# Mutating an antibody Fv against AlpA

The target is the phage transcriptional regulator AlpA from Chlorobiaceae.

Target sequence: MMNVSRFYRLREIIGDRKQGIPGIVPISRAAWYAGIKEGRYPKPVKLSEKTSAWRASDIEMLVERLSKGLWNEQVEE

Starting Fv, numbered sequentially along each chain: VH: EVQLVESGGGLIQPGGSLRLSCAASGLTISNYWMSWVRQAPGKGLEWVSVIAILGTTNYADSVKGRFTISRDNSKNTLYLQMNSLRAEDTAVYYCARSSFYFDSWGQGTLVTVSS VL: DIQMTQSPSSLSASVGDRVTITCQASQDIGSKLNWYQQKPGKAPKLLIYDASNLYTGVPSRFSGSGSGTDFTFTISSLQPEDIATYYCQQFNPFSSTFGQGTRLEIK

Computed backbone of the complex, before any changes:
């Protein structure tokens, strides 16, 4: 096993209460996309024309920033 | 007090395998990014591998396909499985807490790969 | 991969001297650079993070500056206990790269 790149779908990030999926960053869908628009959360990557996901590395960086209370910090490109 | 203690180093022939361990106390390793860094005798530091909080891993190109970083959270222990060892893998191997910087290091364990 | 080039590779200076070590990145890394001190037979110690921030407990004679590709590490007044090898590190938590090191000796 080598270097494994993974993607997260929205439900994995923010969770889904109806399906019992705990969120990594448990906020509403609206708050998630507002954070993207404001530059606080990473932008998605297109896996196909109709499928968006987030790189695991971008989500790891976000979790690290949030764990240190840096919730208002801008995402690096 | 944070302590990181590496073990599992030794003398091995090329093509062999070893598993290094890093036992942690004073921190919960699953709450931090953890890395392996190596240093060949008389040489500089070379980052080897990282495991992040959610389990995402990465490796230096020189070890991709041969080394695997992992952790056992119930034992608070980080591992480095090293396969297909080569002479150029000879080094002291350190584990380190690595977020935005490497602020806690073990004392290292020596791996010697010699034919 | 980002390459980090330190200069000089070794340096000899007298107690009390101002010592300057440089680190150049192969591409713009912003301020994402750290400095470490390593004494013989010991693990490295973090001195400076994010180019210019002094890590807790580190003496104030140590400092760092720079951004982009060119970074400088300075010891304002060299002390005997500063004999060590110094490393810069490009900070990318998924792909760190260290410089080759600068060995500092006292005349």
């Amino acid at each position: 096993m080598m270097n494994v790149s993974r993607f997260y779908r929205l439900r994995e990030i923010i969770g889904d209460r109806k399906q019992g999926i705990p969120g990594i960053v448990p906020i509403s869908r609206a708050a998630w996309y507002a954070g993207i628009k404001e530059g606080r959360y990473p932008k998605p990557v297109k896996l196909s024309e109709k499928t968006s996901a987030w790189r695991a590395s971008d989500i790891e960086m976000l979790v690290e920033r949030l764990s240190k209370g840096l919730w208002n910090e801008q995402v690096e490109e | 007090e944070v302590q990181l203690v590496e073990s599992g180093g030794g003398l091995i022939q090329p093509g062999g395998s070893l598993r290094l361990s890093c036992a942690a106390s004073g921190l919960t390793i699953s709450n931090y990014w953890m890395s392996w860094v190596r240093q060949a005798p008389g040489k500089g530091l070379e980052w080897v591998s990282v495991i992040a909080i959610l389990g995402t891993t990465n490796y230096a190109d020189s070890v991709k396909g041969r080394f695997t970083i992992s952790r056992d959270n119930s034992k608070n222990t980080l591992y480095l499985q090293m396969n297909s060892l080569r002479a150029e893998d000879t080094a002291v191997y350190y584990c380190a807490r690595s977020s935005f910087y490497f602020d806690s290091w073990g004392q290292g364990t020596l791996v010697t790969v010699s034919s | 991969d980002i390459q980090m080039t330190q200069s000089p590779s070794s340096l000899s200076a007298s107690v009390g001297d101002r010592v300057t070590i440089t680190c150049q990145a192969s591409q713009d890394i912003g301020s994402k650079l750290n400095w470490y001190q390593q004494k013989p037979g010991k693990a490295p110690k973090l001195l400076i993070y994010d180019a210019s921030n002094l890590y807790t407990g580190v003496p104030s004679r140590f400092s760092g500056s720079g951004s982009g590709t060119d970074f400088t590490f300075t010891i304002s007044s060299l002390q005997p206990e500063d004999i060590a090898t110094y490393y810069c590190q490009q900070f990318n938590p998924f792909s760190s790269t260290f410089g080759q090191g600068t060995r500092l000796e006292i005349k």

Every structure and binding outcome here comes from prediction, and none has been measured.

## The heavy-chain CDR-H2 loop

With heavy-chain I53S+N58G, the predicted affinity moves upward. Position 53 keeps its backbone hydrogen bond to target E60, a helical residue, and the serine adds a side-chain bond to it. Glycine at 58 gives up the asparagine's hydrogen bond and packing with target N3, and heavy-chain S99 loses its bond to target K68. Better coordination of E60 may outweigh those losses, though neither mutation is tested alone. Both carry forward into the running best.

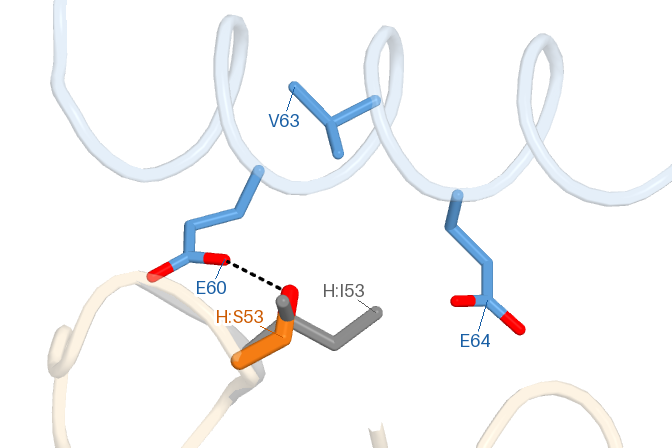
Heavy-chain I53S beside target E60, V63 and E64, with the old side chain in gray, the new one in orange and target residues in blue. Only one of the repeated predictions is pictured each time, with dashes for its possible hydrogen bonds; the discussion ignores those that don't recur across predictions.

Think of heavy-chain T56K as a large downgrade to predicted binding. The threonine rests against target A56 and E60, hydrogen-bonding to E60 through both backbone and side chain. The lysine mutant cannot be placed reliably on the target. A positive charge might seem to suit a glutamate, but a long, flexible side chain probably cannot replace a hydroxyl held close to the backbone.

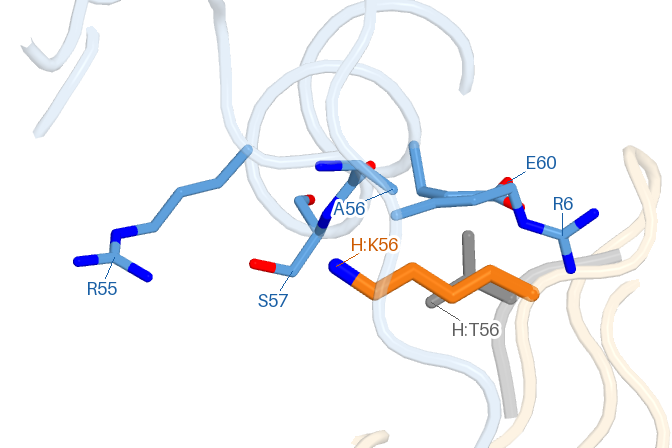
Heavy-chain T56K, overlaid on the earlier pose, near target R6, A56, S57 and E60.

I'd call heavy-chain A52N a loser for predicted binding, by a wide margin. The alanine's methyl sits against target E60, and with asparagine no dependable complex emerges. My reading is that there is little room here for anything larger.

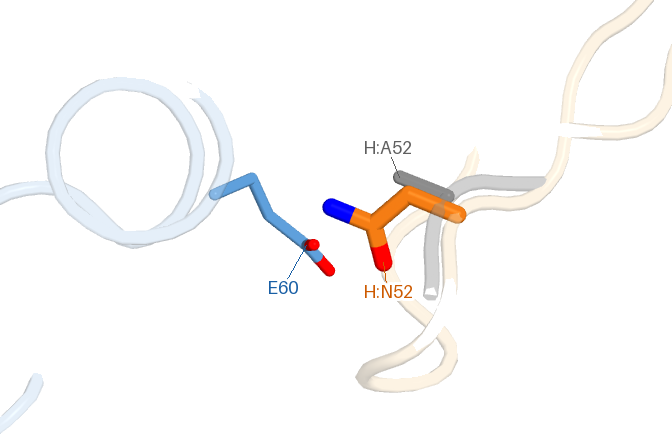
Heavy-chain A52N, overlaid on the earlier pose, beside target E60.

## Along the target helix and out to its tail

The light-chain P93Y change helps predicted binding. In CDR-L3, proline touches only target M61, whereas tyrosine spans M61 and E64. Heavy-chain F100, in CDR-H3, also trades its contact with target M61 for R65 and L70. The broad ring seems to cover more of the helix and may let F100 settle further along it. Y93 joins the running best.

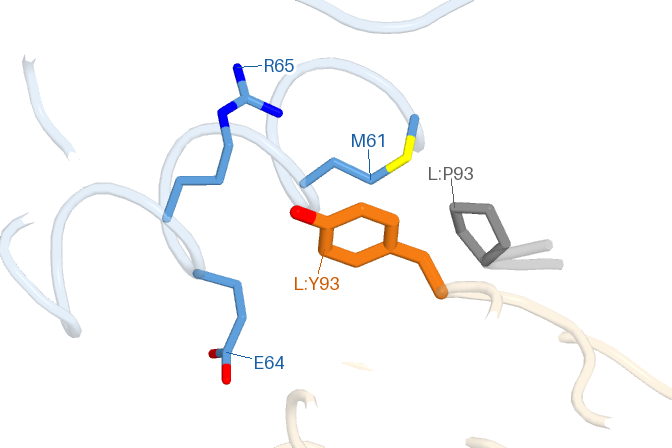
Light-chain P93Y with target M61, E64 and R65.

Following heavy-chain A52K+F100Y, the modelled complex shows severely impaired binding. Beforehand, A52 touches target E60 and F100 lies against target E64, R65, K68 and L70. Afterward, the Fv has no well-defined position. I suspect crowding at 52, since asparagine also fares badly there, but the effect of the tyrosine's hydroxyl cannot be separated out.

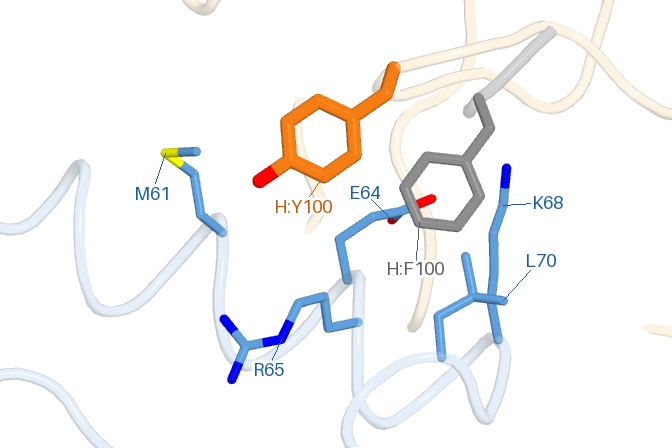
Heavy-chain F100Y among target M61, E64, R65, K68 and L70.

The heavy-chain W33Y mutant is predicted to bind far more weakly than the running best. This CDR-H1 tryptophan stretches across target E60, M61 and E64, and tyrosine yields no trustworthy arrangement. Being aromatic is apparently not enough: the larger indole may be needed to cover the methionine and the aliphatic parts of the glutamates.

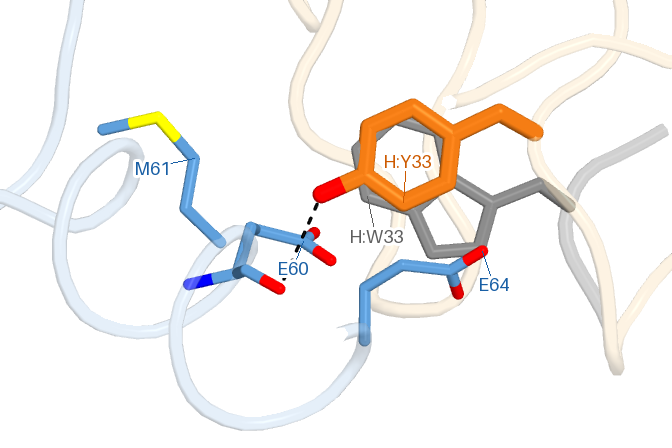
Heavy-chain W33Y with target E60, M61 and E64.

Under light-chain K32M, the computed affinity drops steeply. The CDR-L1 lysine forms a salt bridge with target E76, near the C-terminus. Methionine has a similar shape without the charge, and the mutant does not dock convincingly. That suggests the ion pair matters, even though it lies away from the helix.

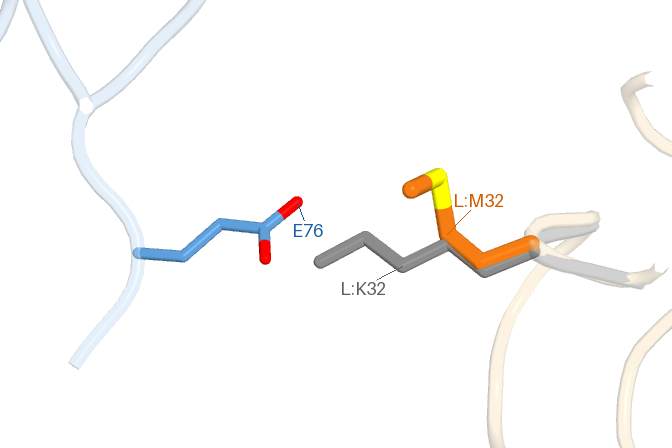
Light-chain K32M, overlaid on the earlier pose, with target E76.

## Around target E60

Think of heavy-chain L54G+T56N as a major downgrade to modelled binding. L54 packs against target I24 and E60, both residues bond to E60 through their backbones, and T56 adds its hydroxyl. The mutant's placement is uncertain. Glycine removes a hydrophobic side chain and may loosen the loop, while asparagine changes the hydrogen-bonding geometry, so either or both could be responsible.

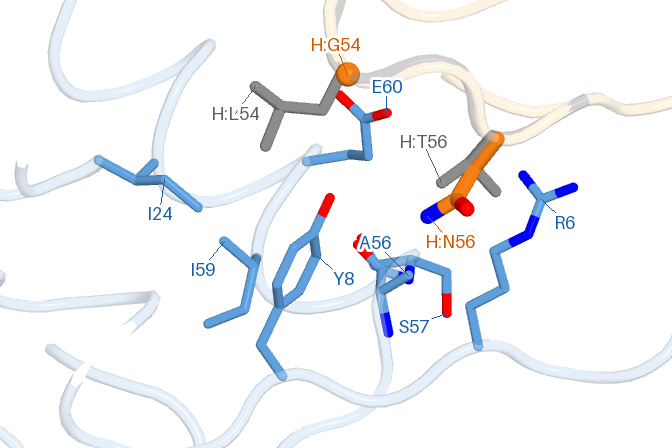
Heavy-chain L54G+T56N, overlaid on the earlier pose, near target Y8, I24, A56 and E60.

I'd expect heavy-chain S53D to be a big loser for binding. Serine hydrogen-bonds to target E60 through backbone and side chain, and the aspartate mutant has no reliable binding mode. The likely trouble is repulsion from a carboxylate placed in the very loop that holds the glutamate.

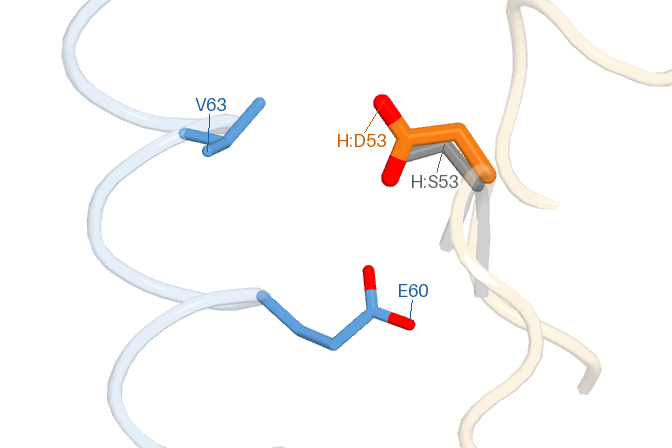
Heavy-chain S53D, overlaid on the earlier pose, with target E60 and V63.

The light-chain F94W change helps computed binding. Phenylalanine in this CDR-L3 position lies against target S57 and E60, and tryptophan keeps those contacts while reaching M61. The larger ring plausibly buries more of the methionine, which heavy-chain W33 and light-chain Y93 already touch. W94 is carried into the running best.

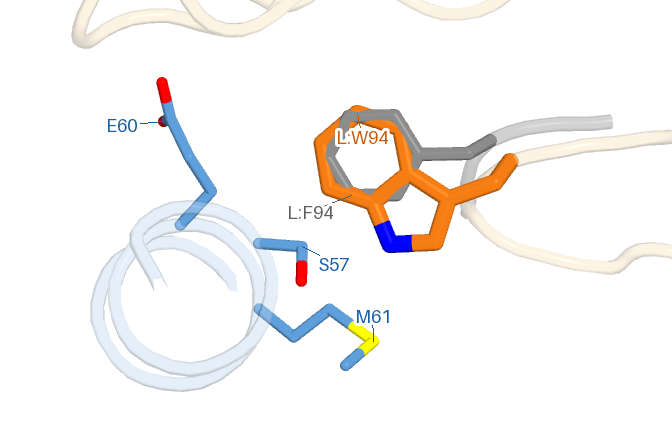
Light-chain F94W with target S57, E60 and M61.

Following heavy-chain L54I, the complex shows greatly impaired binding in the prediction. In the running best, leucine nestles against target Y8, I24 and E60, with its backbone bonded to E60. Isoleucine is just as hydrophobic, yet gives no credible complex. Branching next to the backbone may disturb the loop or spoil the fit against Y8 and I24.

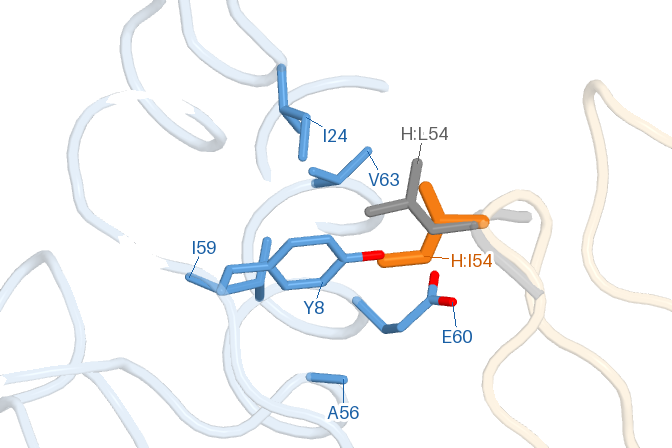
Heavy-chain L54I, overlaid on the earlier pose, among target Y8, I24, I59 and E60.

For the heavy-chain S53G mutant, predicted binding is much weaker than that of the running best. By now the serine shows only its backbone hydrogen bond to target E60, and glycine keeps it, although the Fv shifts on the target. The contacts don't explain the loss. Extra loop flexibility is one possibility.

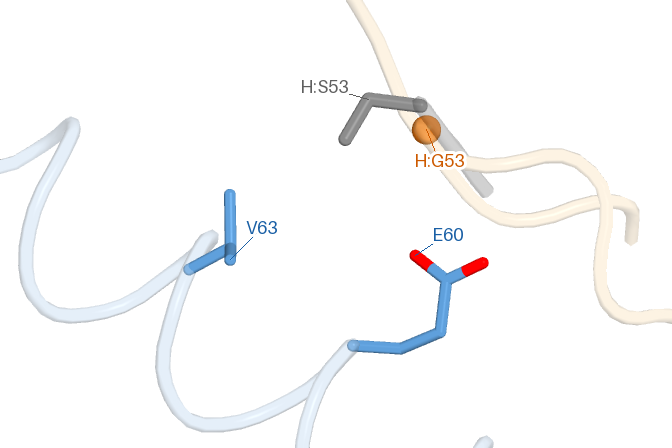
Heavy-chain S53G with target E60 and V63.

Under heavy-chain S53D+L54R, the expected affinity falls sharply. Both original residues offer backbone hydrogen bonds to target E60, and the leucine also meets target Y8 and I24. The mutant cannot be positioned with any confidence. S53D is already damaging alone in the earlier design, so although arginine looks ill suited to that nonpolar patch, its share is unknown.

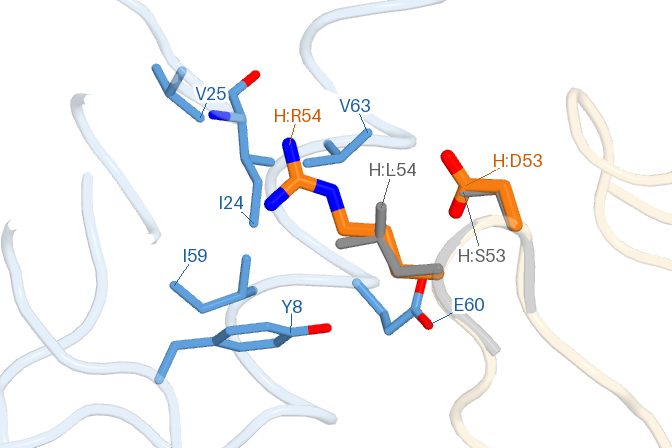
Heavy-chain S53D+L54R, overlaid on the earlier pose, near target Y8, I24, E60 and V63.

## CDR-L3 and CDR-H2 on the helix

Think of light-chain Y93F as a severe downgrade to predicted binding. Tyrosine lies on target M61 and E64, but the phenylalanine mutant sits differently, with the ring against target E60 and V63. Heavy-chain F100 also loses target E64. Only a hydroxyl has gone, and it has no evident hydrogen bond to the target, so the cause is unclear. A polar tip may help orient the ring.

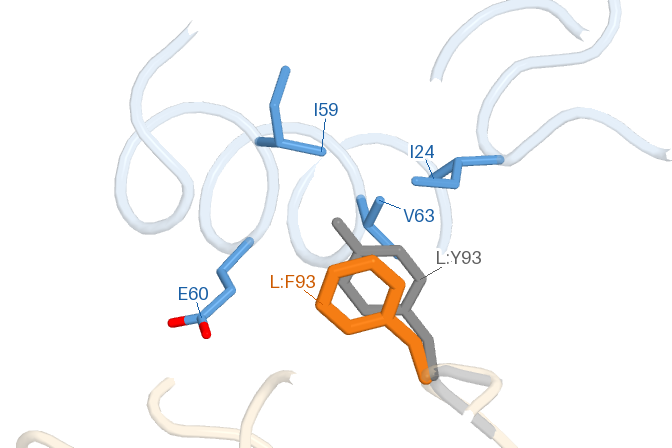
Light-chain Y93F, with the old binder overlaid on the new pose, near target I24, I59, E60 and V63.

I'd call heavy-chain T56I a serious loser for modelled binding. Threonine packs against target E60 and bonds to it through backbone and hydroxyl. Isoleucine keeps the branching but swaps the hydroxyl for nonpolar bulk, and no convincing complex results. Together with the lysine mutant, this points to a need for a compact hydrogen-bond donor.

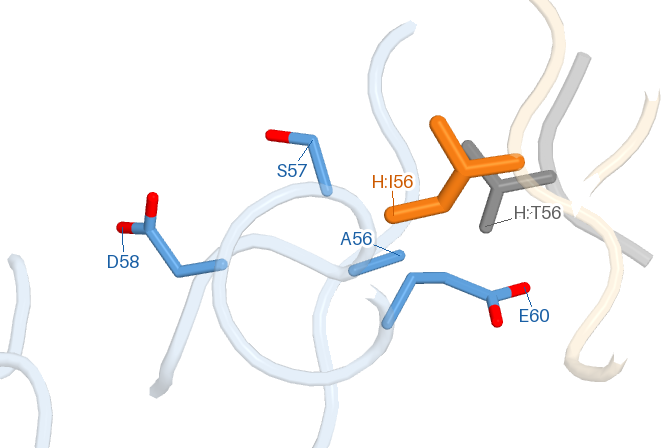
Heavy-chain T56I, overlaid on the earlier pose, with target A56, S57, D58 and E60.

The heavy-chain L54I + light-chain W94F change badly hurts predicted binding. It replaces the leucine that meets target Y8, I24 and E60 and reverts the tryptophan that reaches target M61, leaving the Fv's placement unresolved. This fits the single comparisons, which favor leucine over isoleucine and tryptophan over phenylalanine.

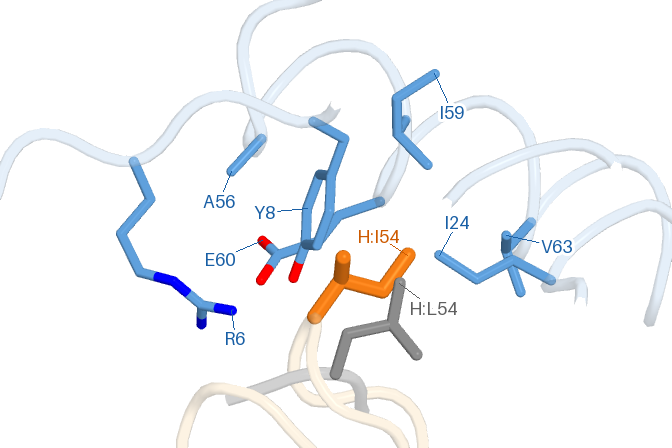
Heavy-chain L54I among target Y8, I24, I59, E60 and V63.

## The interface as a whole

The best design overall carries heavy-chain I53S+N58G and light-chain P93Y+F94W. It is predicted to bind far better than the starting Fv, and its interface is modelled with confidence.

Final sequence: VH: EVQLVESGGGLIQPGGSLRLSCAASGLTISNYWMSWVRQAPGKGLEWVSVIASLGTTGYADSVKGRFTISRDNSKNTLYLQMNSLRAEDTAVYYCARSSFYFDSWGQGTLVTVSS VL: DIQMTQSPSSLSASVGDRVTITCQASQDIGSKLNWYQQKPGKAPKLLIYDASNLYTGVPSRFSGSGSGTDFTFTISSLQPEDIATYYCQQFNYWSSTFGQGTRLEIK

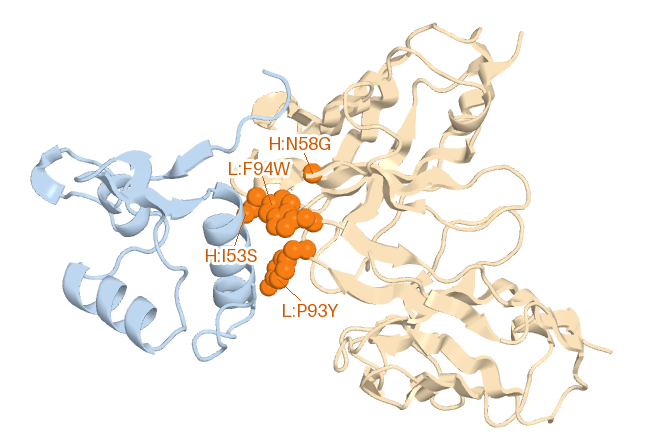
The whole final complex, with the target in pale blue, the binder in pale orange and the side chains that differ from the start as orange spheres.

Above all, the predictions favor a close-fitting, uncharged cradle for target E60, built from the backbone of heavy-chain residues 53 to 56 and the T56 hydroxyl. In that loop they prefer a small alanine at 52, serine at 53 (introduced together with G58), and leucine at 54 to meet target Y8 and I24.

Along the helix they favor broad aromatics, with heavy-chain W33 and light-chain Y93 and W94 gathered around target M61. Heavy-chain F100 extends the packing to target R65, K68 and L70, and heavy-chain S99 bonds to target E64, though neither is tested alone. At the tail, they favor a positive charge at light-chain 32, opposite target E76.

They argue against extra bulk at heavy-chain 52, an acid or glycine at 53, isoleucine at 54 and loss of the hydroxyl at 56. They also disfavor smaller rings at heavy-chain 33 or light-chain 94, and phenylalanine at light-chain 93. On this surface, even a conservative swap can carry a large predicted cost.